The target was UPF0102 protein HYY90_01705, from unclassified Candidatus Omnitrophota.

Target sequence: MATEPQRRLNGRTSSRQQLGARSEELAARVLTSRGYRIAARNVRYPVGELDLVAWDGDTLCFVEVRATSSSQWGGGLASITPDKRRRLIRAARWYLARGAEPPREVRFDVVAIQWDVPASPTSELVQGAFTAD

Starting nanobody, numbered sequentially along the chain: EVQLLESGGGLVQPGGSLRLSCAASGFTFGLPVMYWVRQAPGKGPEWVSTIIWIVDLPYYADSVKGRFTISRDNSKNTLYLQMNSLRAEDTAVYYCAKFASRSRRSGLTYRGQGTLVTVSS

Predicted complex (target, then binder):
Amino acid sequence: MATEPQRRLNGRTSSRQQLGARSEELAARVLTSRGYRIAARNVRYPVGELDLVAWDGDTLCFVEVRATSSSQWGGGLASITPDKRRRLIRAARWYLARGAEPPREVRFDVVAIQWDVPASPTSELVQGAFTAD
Amino acid sequence: EVQLLESGGGLVQPGGSLRLSCAASGFTFGLPVMYWVRQAPGKGPEWVSTIIWIVDLPYYADSVKGRFTISRDNSKNTLYLQMNSLRAEDTAVYYCAKFASRSRRSGLTYRGQGTLVTVSS
Repeated sequence: MATEPQRRLNGRTSSRQQLGARSEELAARVLTSRGYRIAARNVRYPVGELDLVAWDGDTLCFVEVRATSSSQWGGGLASITPDKRRRLIRAARWYLARGAEPPREVRFDVVAIQWDVPASPTSELVQGAFTAD
Repeated sequence: EVQLLESGGGLVQPGGSLRLSCAASGFTFGLPVMYWVRQAPGKGPEWVSTIIWIVDLPYYADSVKGRFTISRDNSKNTLYLQMNSLRAEDTAVYYCAKFASRSRRSGLTYRGQGTLVTVSS
């Protein structure tokens, strides 16, 4: 079917952009298959970015998507550095401040994706990947 | 198990101030959305204030906005409600509270025994 966009603009840059987009789309499908309802995607603020925002029942989840194309074992792929955690918390605050009513619960989740087999990636959903403290 | 213990209530004159405390224990991680609710004699529960702890984002009912301040102290695992410019209609038992489970439940699952605030001359 459809001809590929021939002569990618920049092979390395285009490949990383494509991997990121594929990873976020796969993560959205993983969340939906688990009963989440997607509220927003790729939300950008001056203080930080949110990959996916989704409802798990009455819990509003901020979902970070992590991906690798490496064939190496990725057991720690879901962990979040302290600096990244702080940026996620700041971005989440901006998102929440736009609402008139607080959600009943808030959680930070990670979807970790390994593209070591390109046609058959593996994914892991980690609920509550970190806390504020 | 989650335990919530309110304190700081008492008798105060109109225009006065009180600071309520809610000591929390039994949490496995610090991501709660915490509430202050109050119940006046003969009335149903009334939402007063909420804080989304992880982002330190407060919310207030219109009836208390500008007079009450919700806050938290992570090192003491304690929630506060600073109440200023108190009025007779603020008389109630005050509870701190948290939802424990899924959206199918209509009420808050955890709350303490409450602390009585009486505003009277």

All structures and outcomes described here were computed by a structure prediction model, not measured, and real binding may differ.

The first mutant combined T50E, I54L and Y59R in the binder's CDR2, and it underperformed the starting design in silico. Originally, I54 had rested against target I89, F108 and A132, while T50 and Y59 met target P102 and Y59 hydrogen-bonded to the backbone of target L96. The mutant could not be placed reliably on the target. New charges beside a largely nonpolar surface may have been responsible, but no replacement could be blamed individually.

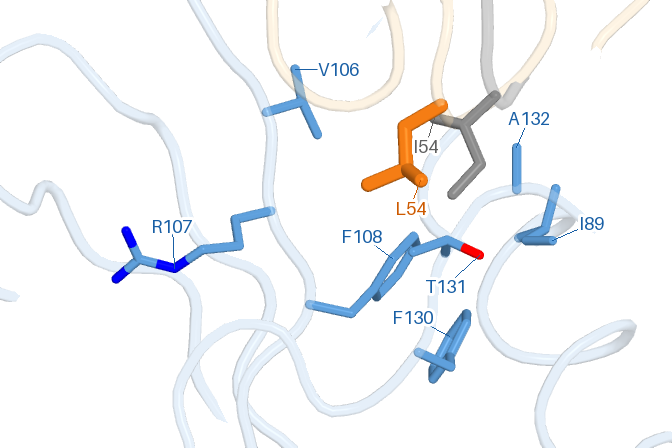
I54L near target I89, F108 and A132, with the old side chain in gray, the new one in orange and target residues in blue. The close-ups each come from a single predicted structure, whose polar contacts are dashed; the description keeps to bonds found in a majority of the models.

V55W, also in CDR2 of the starting design, made the modelled interaction weaker. Valine had lain against I89 and R93 of a target helix. Tryptophan kept these contacts and the backbone hydrogen bond to R93, and also reached target A92 and L96. However, binder I52 lost target P102 and V106, and binder I54 lost target F108, suggesting that the bulky ring fitted at its neighbours' expense.

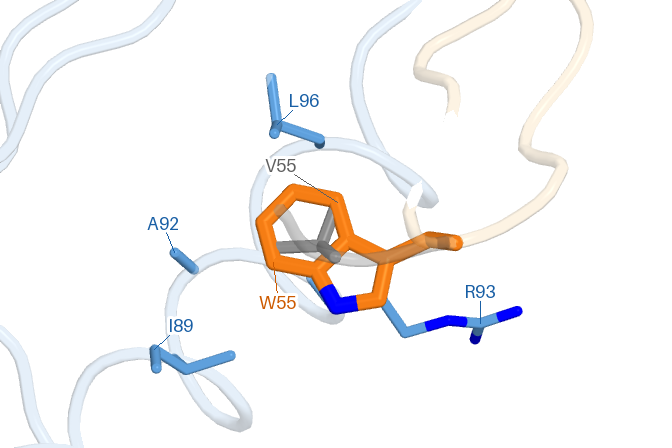
V55W beside target I89, A92, R93 and L96.

The CDR1 replacement L31D was predicted to be harmless but no improvement, so the starting design stayed. Leucine had leaned on target T131, which aspartate only grazed, and binder I52 lost touch with target P102. The leucine's hydrophobic contact apparently contributed little.

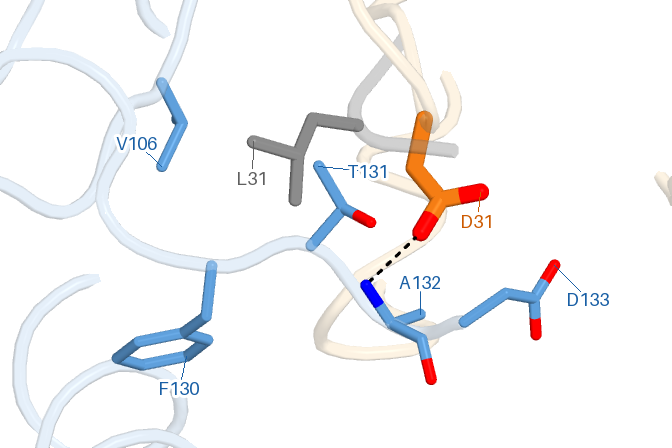
L31D with target T131, A132 and D133.

Y35N in CDR1 and G107S in CDR3 together outperformed the starting design in silico, and this mutant became the best design so far. Tyrosine had brushed target P103 and R104, whereas asparagine made no lasting contact. Serine came lightly against target R104, where glycine had lacked a consistent partner, and binder I52 lost target P102. These small changes did not explain the gain or show which replacement produced it.

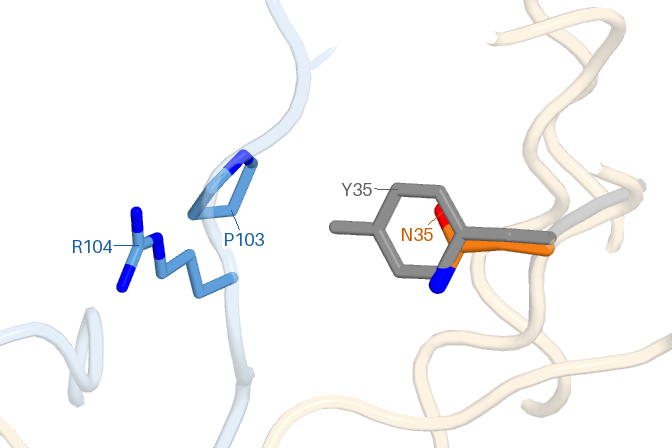
Y35N near target P103 and R104.

Adding V33L in CDR1 and V55P in CDR2 made that design far less likely to bind, by the model. V33 had touched target R104, E105 and V106, but the longer leucine missed V106. Proline preserved the backbone hydrogen bond to target R93 while giving up valine's packing against target I89 and R93, and binder I54 lost target F130. Proline restricts the backbone and may have spoiled the loop's fit to the helix, although the leucine could have shared the blame.

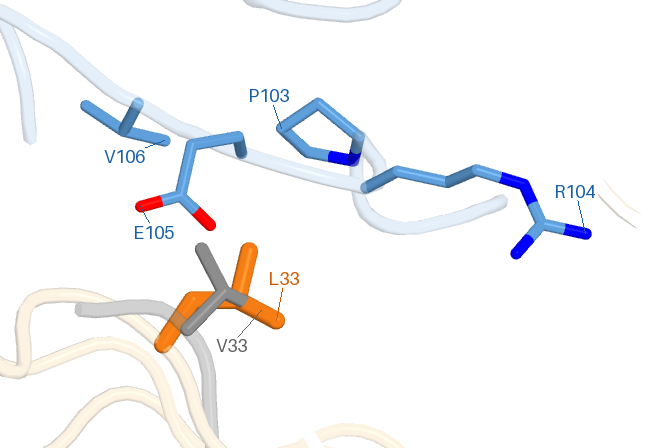
V33L alongside target R104, E105 and V106.

F99Y in CDR3 was predicted to be helpful and was carried forward. Both rings lay against target R104, a reasonable pairing because aromatic faces interact well with arginine's flat, positively charged end. Tyrosine's hydroxyl may have suited these polar surroundings better, but no new hydrogen bond appeared to confirm that.

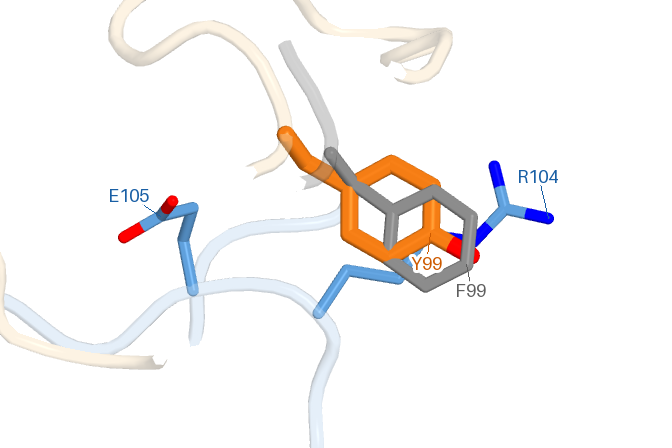
F99Y next to target R104 and E105.

With F29Y in CDR1, the modelled interaction was about as strong as in the best design so far, and the replacement was not kept. Phenylalanine had only skimmed target D133, whereas tyrosine settled against target R107, Q127 and G128. Reaching a new patch was evidently not enough to improve the prediction.

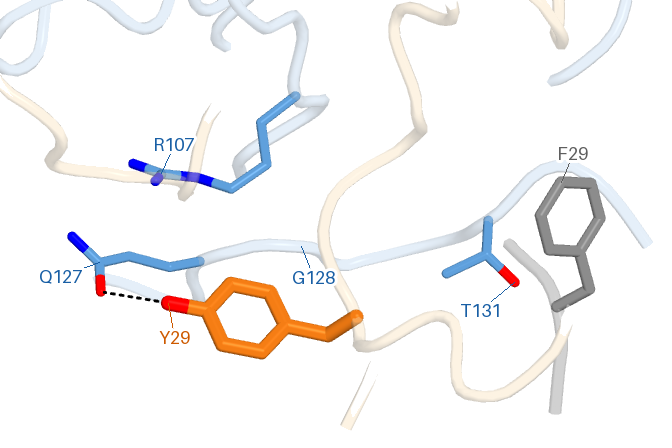
F29Y near target R107, Q127 and G128, with the old binder laid onto the new pose.

A mutant carrying D56I and Y59T in CDR2 and S106N in CDR3 underperformed severely in silico. Binder D56 and S106 had formed backbone hydrogen bonds with target R93 and R104, respectively. Y59 had bonded to the backbone of target L96 while covering the target loop at A100, E101 and P102. Afterwards, the model found no dependable arrangement for the complex. Threonine was probably too short to bridge helix and loop as tyrosine had, though its effect was not separated from the others.

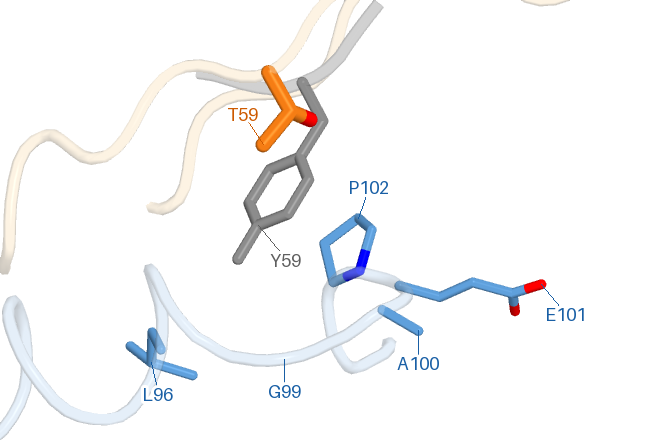
Y59T with target L96, A100, E101 and P102.

P32A in CDR1, with A100V and T109L in CDR3, strengthened the modelled interaction, and all three entered the best design so far. Of the old residues, only P32 had even lightly touched the target, at E105, and none of the new ones held a contact. Instead, the binder shifted. Its W53 gained a hydrogen bond to the backbone of target V106 and contact with target F108, while its I54 traded target I89 and A132 for V106. The benefit was plausibly indirect, arising from the shape of the loops.

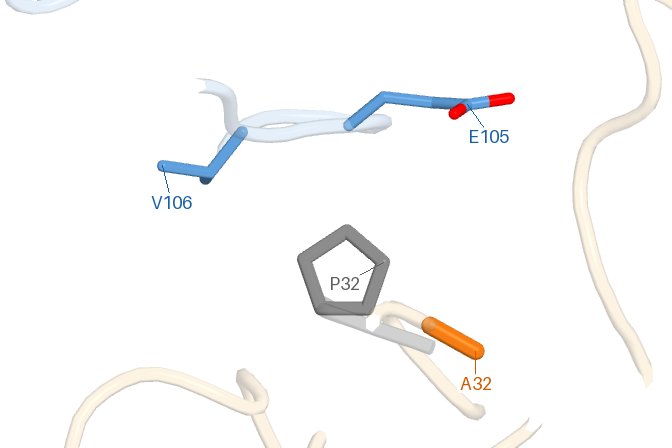
P32A near target E105 and V106.

The CDR2 replacement P58T was predicted to be harmful. Neither residue engaged the target consistently, yet the adjacent binder L57 lost target R93, while binder I54 picked up target L96. Proline's rigid ring may have helped by holding its neighbours in position.

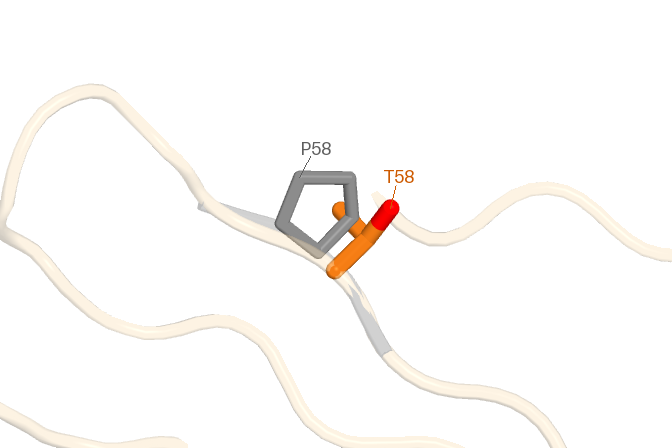
P58T, with no target residue close enough to be drawn.

T50L in CDR2 and R104T in CDR3 left the nanobody less likely to bind, by the model. Leucine retained threonine's contact with target P102. Binder R104 had made a salt bridge with target D56 and a hydrogen bond to the backbone of target R34, and the short, neutral threonine made neither. The binder also moved, its W47 leaving target P102 and its W53 leaving target V106 and F108. Losing the charge pair was a plausible cause, but T50L could have contributed.

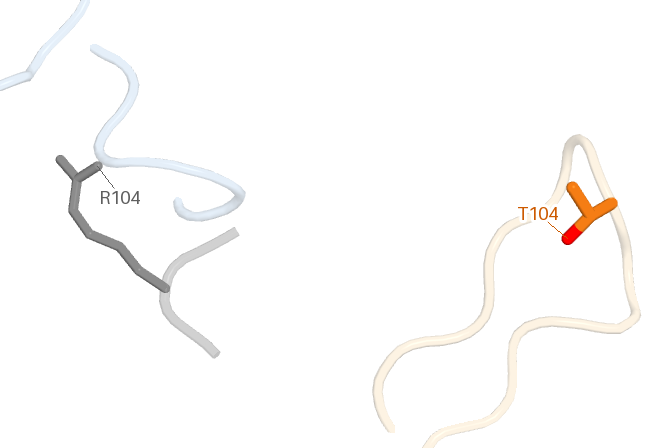
R104T, with the old binder laid onto the new pose and no target residue near enough to be drawn.

S101K in CDR3 made no appreciable difference in silico and was set aside. Serine had been in marginal contact with target E105, while the longer lysine reached target T59 with a hydrogen bond. Restraining a flexible side chain may have cost as much as that bond supplied.

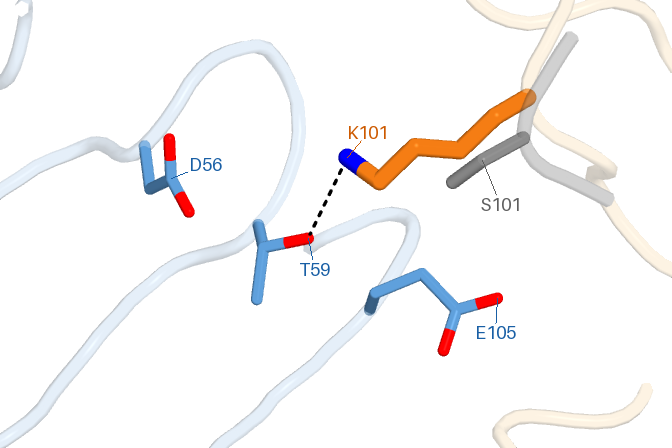
S101K among target D56, T59 and E105.

The W53M mutant, changed in CDR2, outperformed the best design so far in silico and took its place. Tryptophan had touched target F108, T131 and A132 and bonded to the backbone of target V106, whereas methionine had no persistent partner. Around it, however, binder L31 gained target A132, binder V33 regained target V106, and binder I54 returned from V106 to target I89. Removing the large ring probably let these smaller hydrophobic residues fit better.

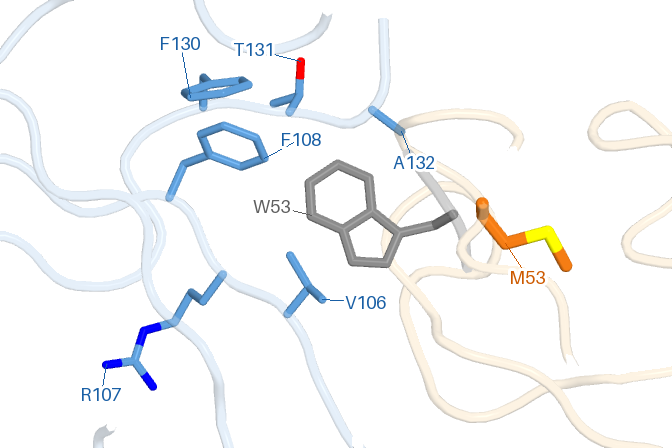
W53M beside target V106, F108, T131 and A132.

Pairing L31D in CDR1 with R105L in CDR3 was predicted to be harmless, without any gain, and neither was adopted. Leucine had rested on target T131 and A132. Aspartate kept T131 and hydrogen-bonded to the backbone of A132, perhaps an even exchange, and binder I54 also reached T131. Binder position 105 had no regular partner as either arginine or leucine.

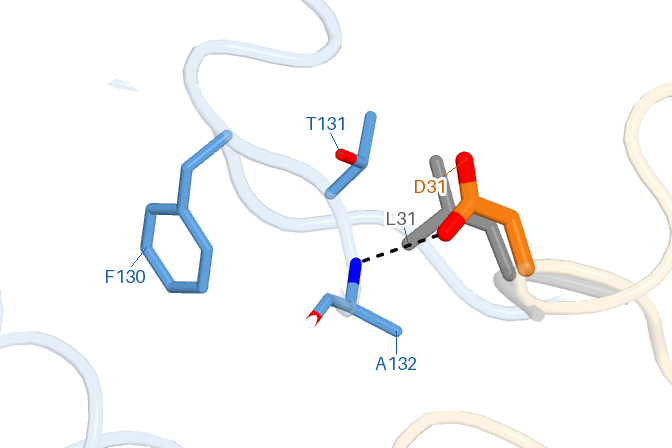
L31D next to target F130, T131 and A132.

Reverting a CDR3 residue with S107G left the modelled interaction essentially unchanged, and the serine stayed. By now it hydrogen-bonded to target D58 and R104, whereas glycine only brushed D58. Such bonds may add little when water can take their place. The result hinted that Y35N had mattered more in the earlier pair, although the design had changed since then.

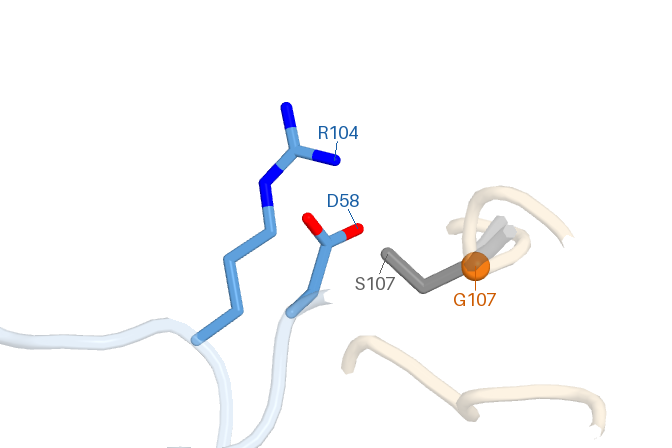
S107G with target D58 and R104.

S101T in CDR3 was about as likely to bind, by the model, as the best design so far, and was not retained. Serine and threonine each hydrogen-bonded to target E105. Both carry a hydroxyl, and the extra methyl group seemed neither to help nor to obstruct.

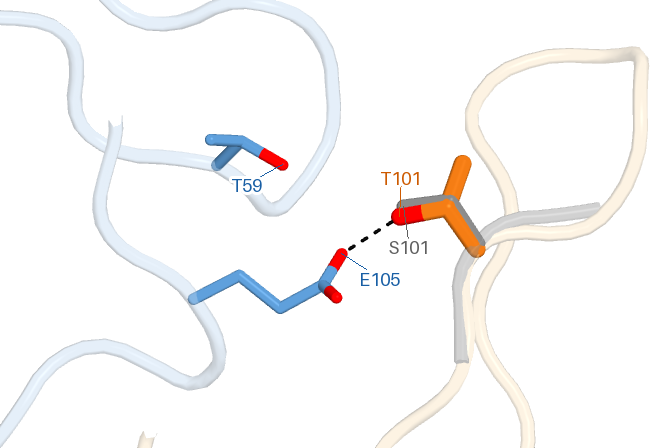
S101T near target T59 and E105.

The CDR3 charge reversal R105E was neutral in silico and was also left out. Neither side chain held on to the target, which fitted the earlier tolerance of leucine here. Binder S101 and S107 gained backbone hydrogen bonds to target E105 and D58, respectively, without evident benefit.

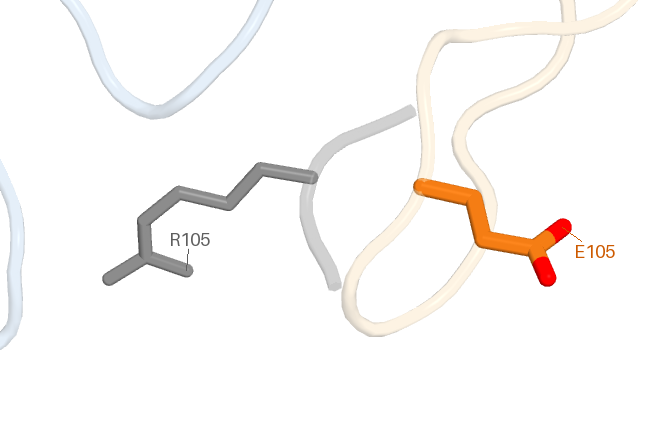
R105E, with the old binder laid onto the new pose and no target residue within drawing range.

Combining L31E in CDR1, T50N in CDR2 and S101W in CDR3 made the modelled interaction much weaker. Glutamate kept target T131 but lost A132, and asparagine still met target P102. Tryptophan gave up serine's hydrogen bond to target E105 for glancing contacts with target D56, D58 and T59. Elsewhere, binder V33 lost target V106, and binder I54 and V55 lost target I89. Since position 31 had tolerated aspartate, the bulky tryptophan or the more polar asparagine seemed likelier causes, but neither was tested alone.

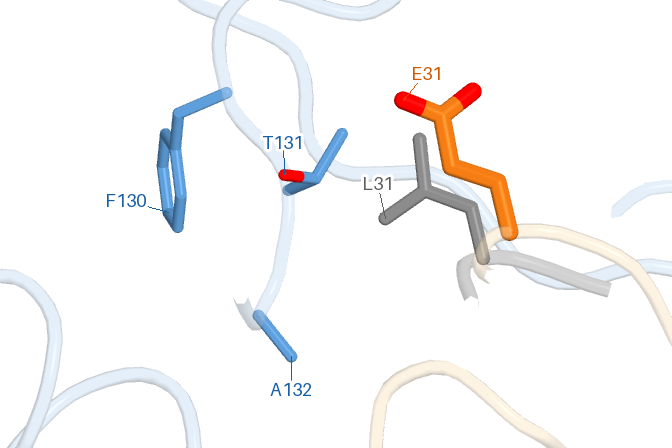
L31E beside target F130, T131 and A132.

The best design overall was the W53M mutant, which also carried P32A, Y35N, F99Y, A100V, G107S and T109L. It far outperformed the starting design in silico, and its interface was predicted with confidence.

Final sequence: EVQLLESGGGLVQPGGSLRLSCAASGFTFGLAVMNWVRQAPGKGPEWVSTIIMIVDLPYYADSVKGRFTISRDNSKNTLYLQMNSLRAEDTAVYYCAKYVSRSRRSSLLYRGQGTLVTVSS

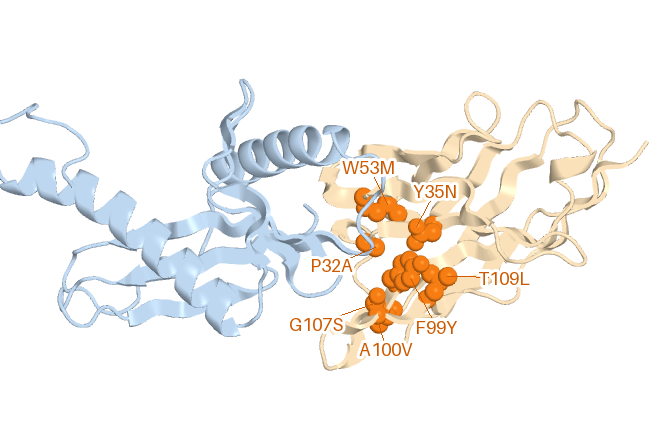
The whole final complex, with the target in pale blue, the binder in pale orange and the side chains that differ from the start as orange spheres.

Against this target, the predictions favored a CDR2 with moderately sized aliphatic side chains. Binder I52, I54, V55 and L57 covered the target's helix face from I89 to A97 and the nearby P103, V106 and F108, supported by backbone hydrogen bonds from binder V55 and D56 to target R93. Binder Y59 linked the backbone of target L96 to target P102, which the small T50 also met. Every mutant that altered T50 or Y59 fared worse, though always with other replacements present.

Around target R104 and E105, the favored binder offered valine at 33, a salt-bridging lysine at 98 and tyrosine at 99. Serines at binder 101 and 107 added hydrogen bonds but appeared replaceable, and binder 29, 31 and 105 tolerated some change without gain. The predictions argued against tryptophan at binder 53 or 55 and against replacing P58 with threonine. Less certainly, they disfavored proline at 55, tryptophan at 101 and the loss of binder R104. Overall, they favored side chains that let CDR2 fit the hydrophobic surface as a whole over larger ones that gained contacts only for themselves.